# Designing a minibinder against a patatin-family phospholipase

The target is a patatin-family phospholipase from Peptoniphilaceae, possibly a single domain of it.

Target sequence: MAYGLVLEGGGAKGSYQLGAYMAVQEMKPDIRLVVGTSIGALNGAFIVQGNTDELARIWSKISFDNGGELSSALVEIKKGIDPVSLAKTARAMRRVDLEPLKELIHRHIDEEAIRKSSIDYGLVVYSVSEAKTKFLYLEDIPKGRLGNYILASCCYPVFAPVKIDGKFYADGGIGNNLPYEMVLARDLDPIILRTNPPKGEVFPENSIVIGPTQPIAETMHFDPDLASRRMHIGYRHGRRILGGYDGMDYIFYPFSEREALKRLDDLFFAATEDFRYLVEEKGSPERGIHDNLWPKLADALHLGEEYSYKELLLGLVEARADQLHMDRDKIYTLDGLLDAMEKRGDVRPPVESMVERVLYLLFRGKRLAIE

Starting binder sequence: DRERREELIEEMIEELVRRLRRKKERGSFSEEDFERILIIVLYVVYIFIDEDDDNIDDFIEIFEGLLRIIDR

All structures here are predicted, and every outcome comes from scoring their interfaces rather than from measurement.

1. What do R36I/Y43K/L66Y, in the binder's second and third helices, do to the starting design? They make it a far poorer predicted binder. Binder Y43 lies among target M93, V128, P157, P161, A170 and I174 and hydrogen-bonds to the backbone of C155 and P157. Lysine touches only P157, V158 and F159. Binder position 36 loses target I174, the new Y66 reaches target V128 and P161, and the pose shifts. Disruption around position 43 is a plausible cause, though the mutations cannot be separated. The starting design remains the incumbent.

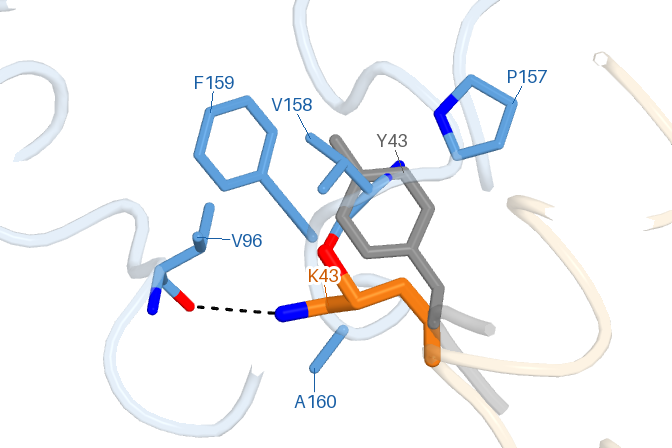
Y43K near target P157, V158 and F159, with the old binder laid onto the new pose, the old side chain gray, the new one orange and target residues blue. Only one of the repeated predictions is pictured each time, with dashes for its possible hydrogen bonds; only those that persist from model to model count as bonds in the text.

2. How does V17L, in the first helix, fare? It is far inferior by the score. Binder V17 rests on target I81, D82 and P83, and leucine keeps these while adding L86. However, binder I13, L20 and K24 lose their respective holds on target P83, I81 and K78. The longer side chain may push its helix out of position.

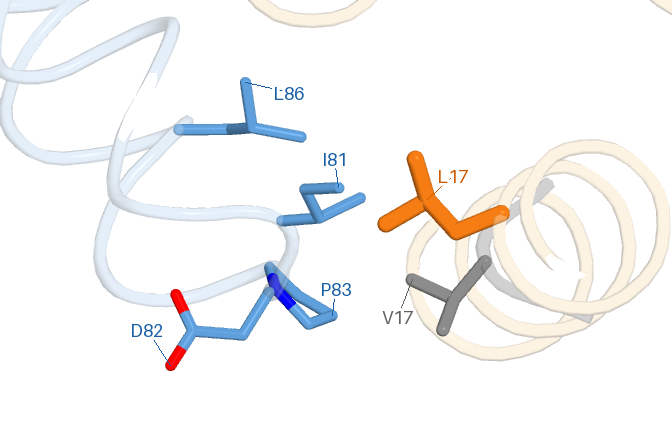
V17L beside target I81, D82, P83 and L86, with the old binder laid onto the new pose.

3. And R21I, one turn along the same helix? The result is a poorer predicted binder. Binder R21 lies against target I81 and hydrogen-bonds to its backbone. Isoleucine keeps the nonpolar contact but has no side-chain donor, so the lost bond to this loop probably matters.

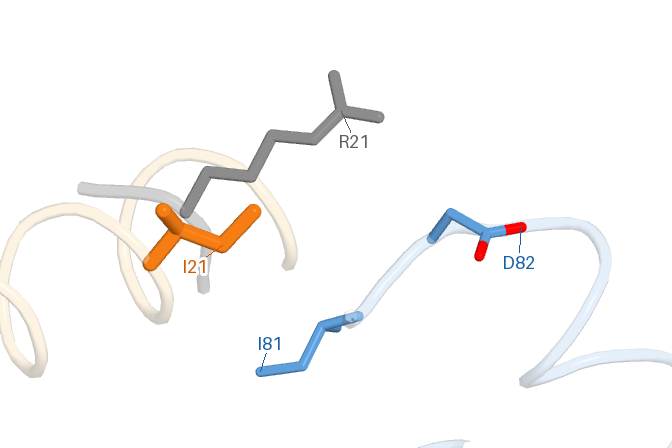
R21I with target I81 and D82.

4. What follows from E61V, in the third helix? This design is inferior to the incumbent by the score. Neither glutamate nor valine makes a lasting contact with the target, so the contacts do not explain the drop.

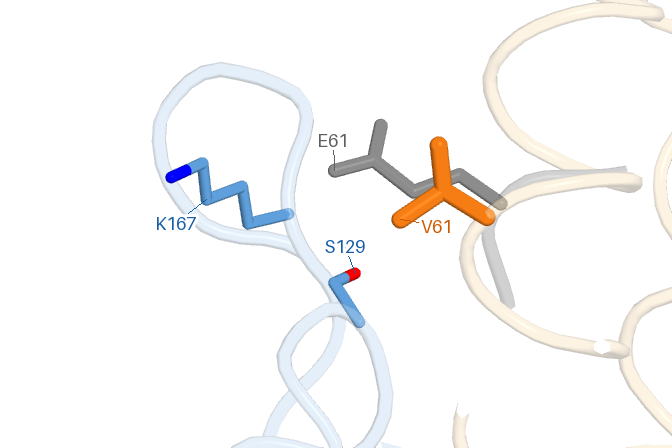
E61V with target S129 and K167.

5. What happens with V17L/E35D/Y43Q? Together they give a far poorer predicted binder. In the incumbent, binder V17 meets the target's I81 loop, E35 forms a salt bridge with target K78, and Y43 sits by target P157 and P161. The mutant cannot be placed reliably, so its contacts are unknown. V17L is costly alone, which leaves the effects of the other two open.

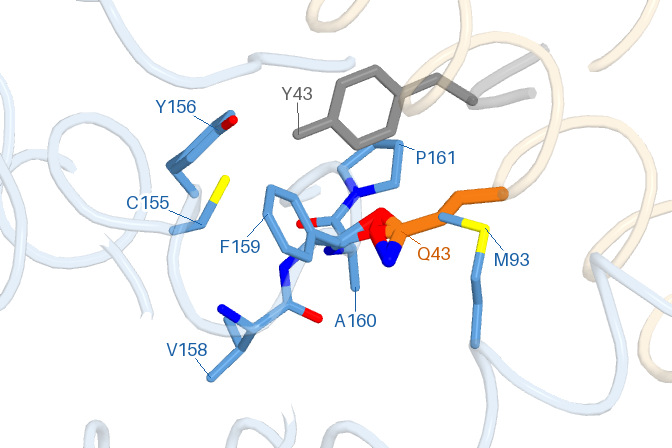
Y43Q with target M93, C155, F159 and P161.

6. Where does Y46R, in the second helix, leave the design? By the score, it is inferior. Binder Y46 spans target A90, A160 and P161. Arginine keeps A90 and hydrogen-bonds to the backbone of R91, but lets go of A160 and P161. The ring seems better suited to bridging this nonpolar gap between a target helix and loop.

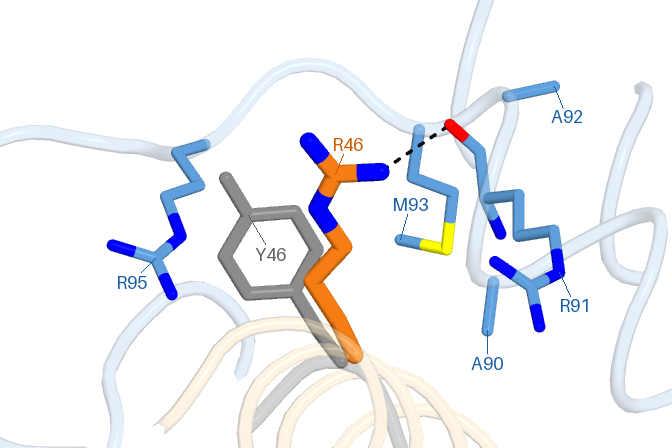
Y46R near target A90, R91 and M93, with the old binder laid onto the new pose.

7. What is the effect of G65L, in the third helix? It yields a far poorer predicted binder. Binder G65 only grazes target A131, whereas leucine presses against it. Elsewhere, binder L38, V41 and L42 lose target L74, L86 and I77, respectively, although Y46 gains contacts. Nonpolar bulk here may tilt the binder away from that hydrophobic surface.

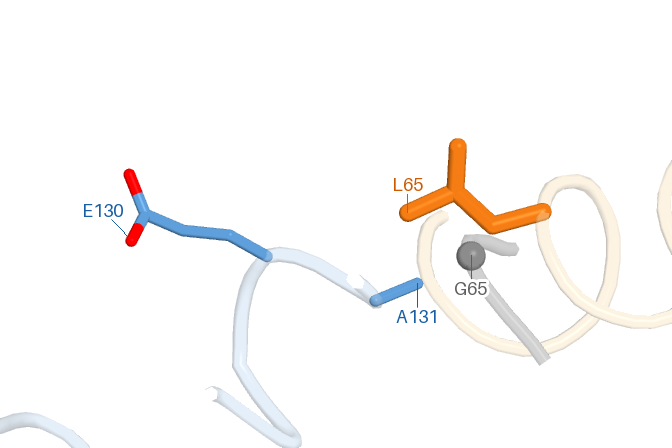
G65L beside target E130 and A131.

8. How do E35Q/L38D/G65Y compare with the incumbent? They are far inferior by the score. The model finds no dependable placement, so only the old contacts offer clues. E35Q removes the charge paired with target K78, L38D puts a charge where leucine meets target L74, I77 and K78, and G65Y adds a large ring near target A131. Any of these could contribute.

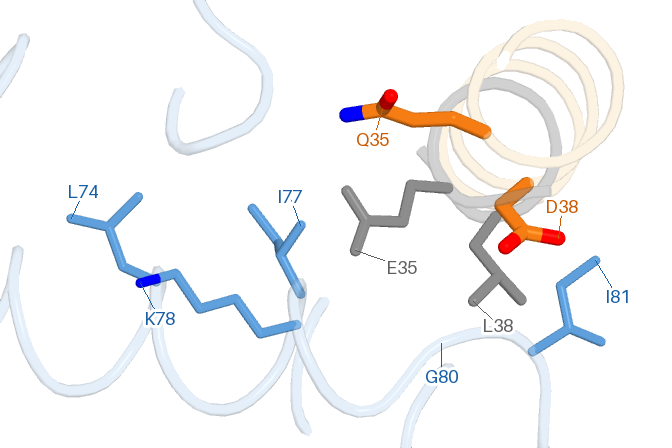
L38D and E35Q with target L74, I77, K78 and I81.

9. What comes of R21Q/Y43Q/G65N, one mutation in each helix? The design is a better predicted binder. Binder Q21 preserves arginine's contact and hydrogen bond with target I81. Q43 gives up target M93 and I174 but still touches V128, P161 and A170, and bonds to the backbone of P157 and F159. N65 goes beyond glycine's faint touch on target A131, bonding to the backbone of S129 and lying against E130. Neutral amides suit exposed backbone because they hydrogen-bond without burying a charge. No single mutation can take the credit, and all three are carried into the new incumbent.

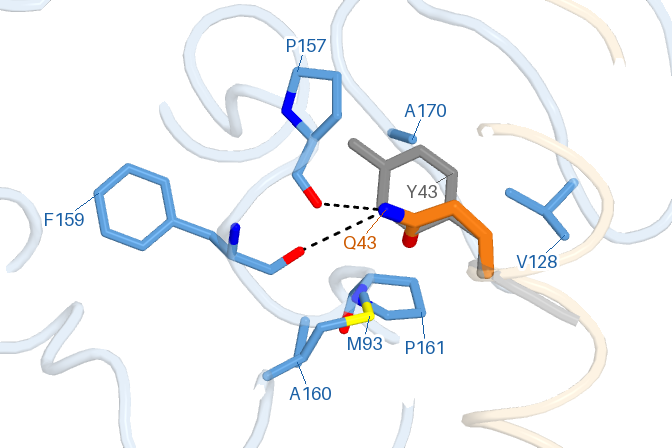
Y43Q among target V128, P157, F159, P161 and A170.

10. What about K24A/Q43F/I49Y on this incumbent? The combination is a far poorer predicted binder. Binder A24 cannot make lysine's hydrogen bond to the backbone of target K78. F43 recovers the nonpolar contacts of the original tyrosine but loses glutamine's backbone bonds. Y49 keeps target A87 and trades R91 for a bond from its own backbone to R94. The losses at 24 and 43 suggest that extra nonpolar surface does not replace hydrogen bonds, though neither is tested alone.

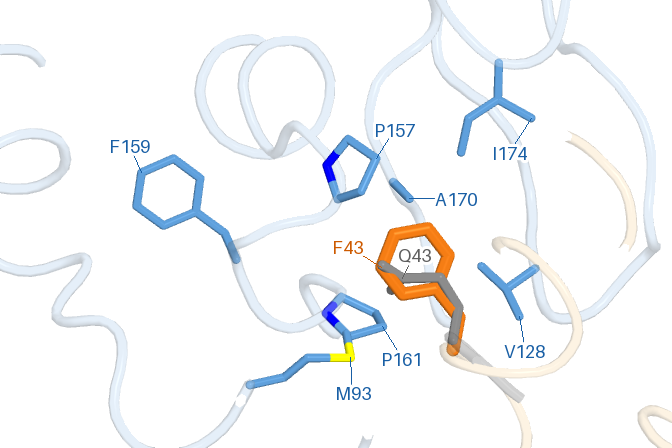
Q43F among target M93, V128, P157, P161 and I174.

11. How does V17L behave in the present background? It is again far inferior by the score. This time valine and leucine touch the same target residues, I81, D82, P83 and L86. Meanwhile binder Q21 loses its bond to target I81, and binder L38 and L42 lose target L74 and I77. As in trial 2, the extra length appears to unsettle other contacts.

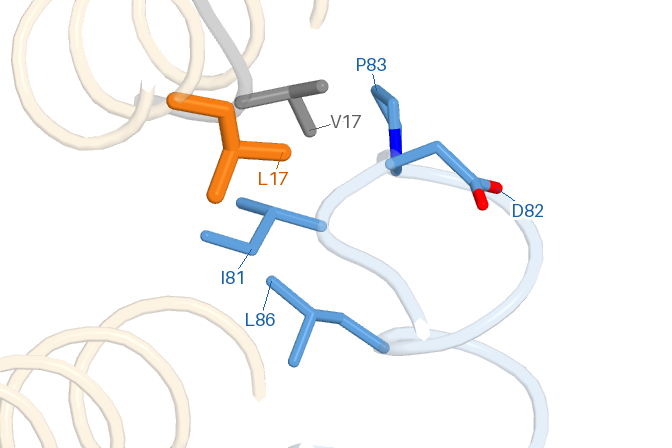
V17L with target I81, D82, P83 and L86.

12. What does I62Q do in the third helix? It produces a poorer predicted binder. Binder I62 rests on target S129, and glutamine keeps that contact while adding a hydrogen bond to its backbone. However, binder E51 loses both its salt bridge with target K163 and its contact with F168, and binder L42 loses target I77. These losses may outweigh the new bond.

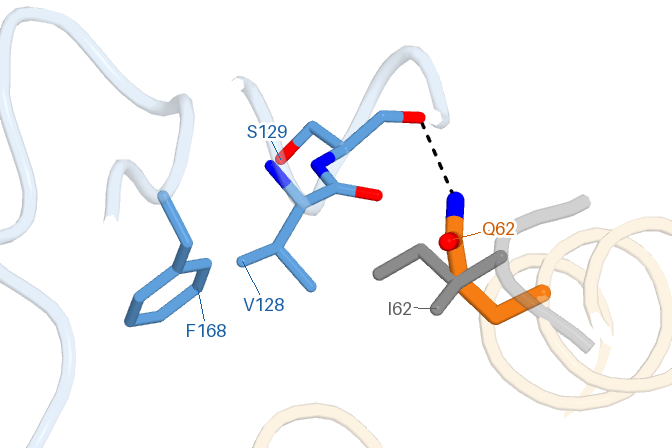
I62Q with target V128, S129 and F168.

13. How do V17L/L42Y/I49E turn out? They are about level with the incumbent by the score. Binder L17 touches only target D82, and the first helix loses its other holds on target I81 and K78. Y42 keeps leucine's contacts with target I77, L86 and T89, adds A90 and V158, and bonds to the backbone of V158. E49 stays on target A87 and turns isoleucine's contact with R91 into a salt bridge. Since V17L alone is so costly, one or both partners probably compensate. The incumbent stays.

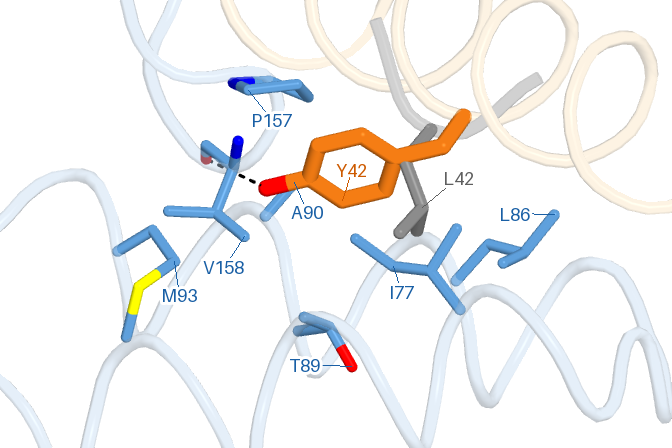
L42Y among target I77, L86, T89, A90 and V158.

14. What does the charge reversal E14K bring in the first helix? Predicted binding is essentially unchanged. Glutamate and lysine both merely brush target P83, so the charge at this binder position seems to matter little. The mutation is not kept.

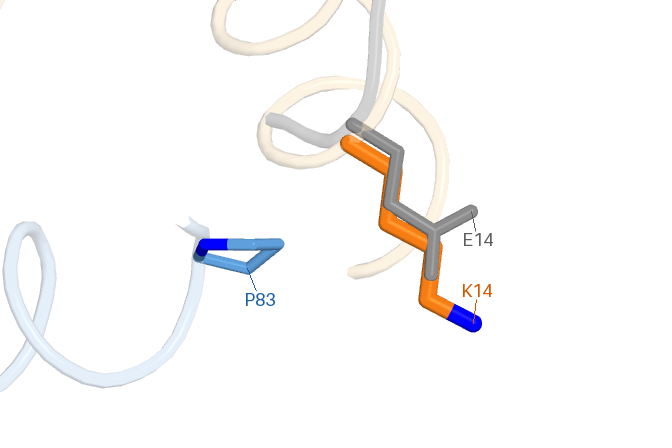
E14K near target P83.

15. And D50N, at the end of the second helix? This is a better predicted binder. Binder D50 lies against target R94 and forms a salt bridge with it, while asparagine keeps the contact without the bridge. The contacts do not explain the gain, though a neutral side chain may cost less to strip of water. D50N joins the incumbent.

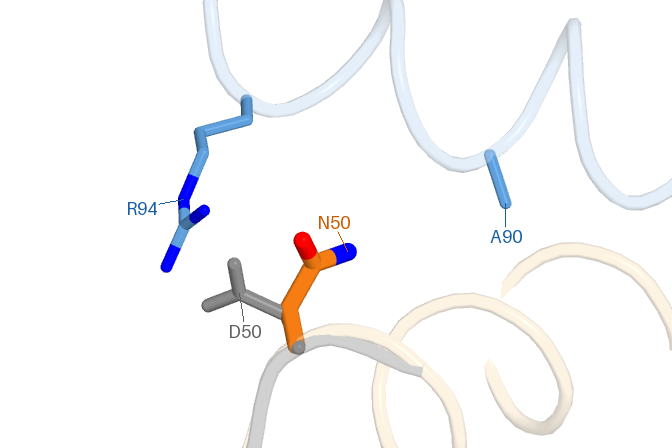
D50N with target A90 and R94.

16. What is the result of K24N/Q43K/Y46N? The design is inferior by the score. Binder N24 keeps the bond to the backbone of target K78 and adds contact with I81. K43 retains glutamine's contacts, adds target M93 and P157, and bonds to the backbone of Y156, P157 and F159. N46 bonds to the backbone of target A90 but loses tyrosine's contact with R94. A partly buried charge at 43 or the missing ring at 46 could offset the added bonds, but the trial cannot tell which.

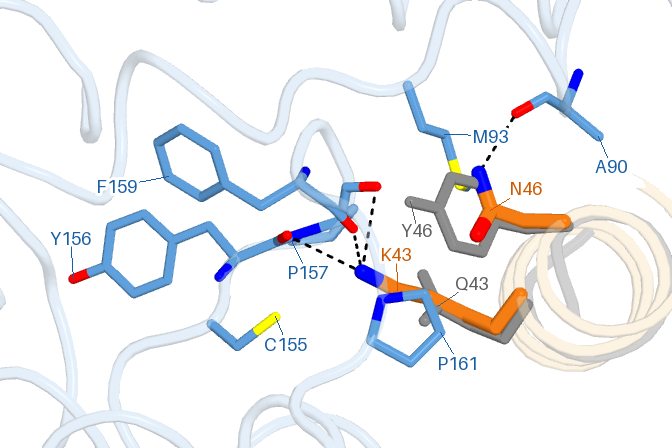
Q43K and Y46N with target A90, M93, Y156, P157, F159 and P161.

The best design overall comes from trial 15. It carries R21Q/Y43Q/D50N/G65N, is a better predicted binder than the start, and has a confidently modelled interface.

Final binder sequence: DRERREELIEEMIEELVRRLQRKKERGSFSEEDFERILIIVLQVVYIFINEDDDNIDDFIEIFENLLRIIDR

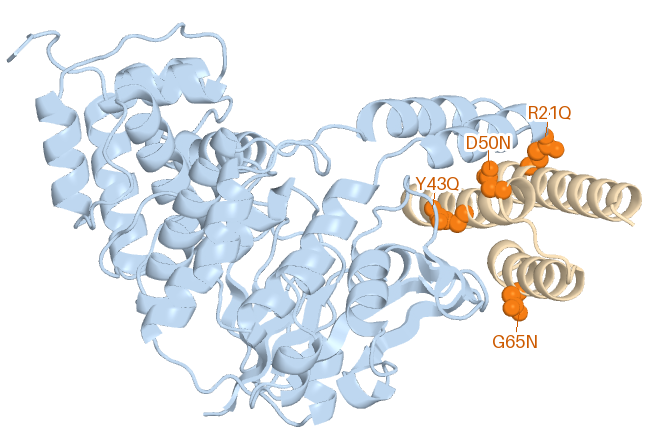
The final complex, with the target pale blue, the binder pale orange and the side chains that differ from the start as orange spheres.

For this target, the predictions favor a central helix with a largely nonpolar face. Binder L38, I39 and L42 cover target L74, I77 and L86, while I40 meets target Y126 and I174, and I47 meets target V128, P161 and F168. A ring at binder position 46 bridges target A90 and P161. At the edges, binder E31 and E35 pair with target K78, and binder E51 with target K163.

They also favor side chains that hydrogen-bond to exposed target backbone: binder Q21 to I81, K24 to K78, Q43 to P157 and N65 to S129. The three amides are supported as a set. Asparagine is preferred to aspartate at binder position 50, and the compact V17 and nonpolar I62 are worth keeping.

The single changes to avoid, by these predictions, are leucine at binder position 17 or 65, isoleucine at 21, arginine at 46, valine at 61 and glutamine at 62. Lysine or phenylalanine at 43 and aspartate at 38 are suspect, but appear only in combinations. An added contact is best judged alongside what the rest of the interface loses.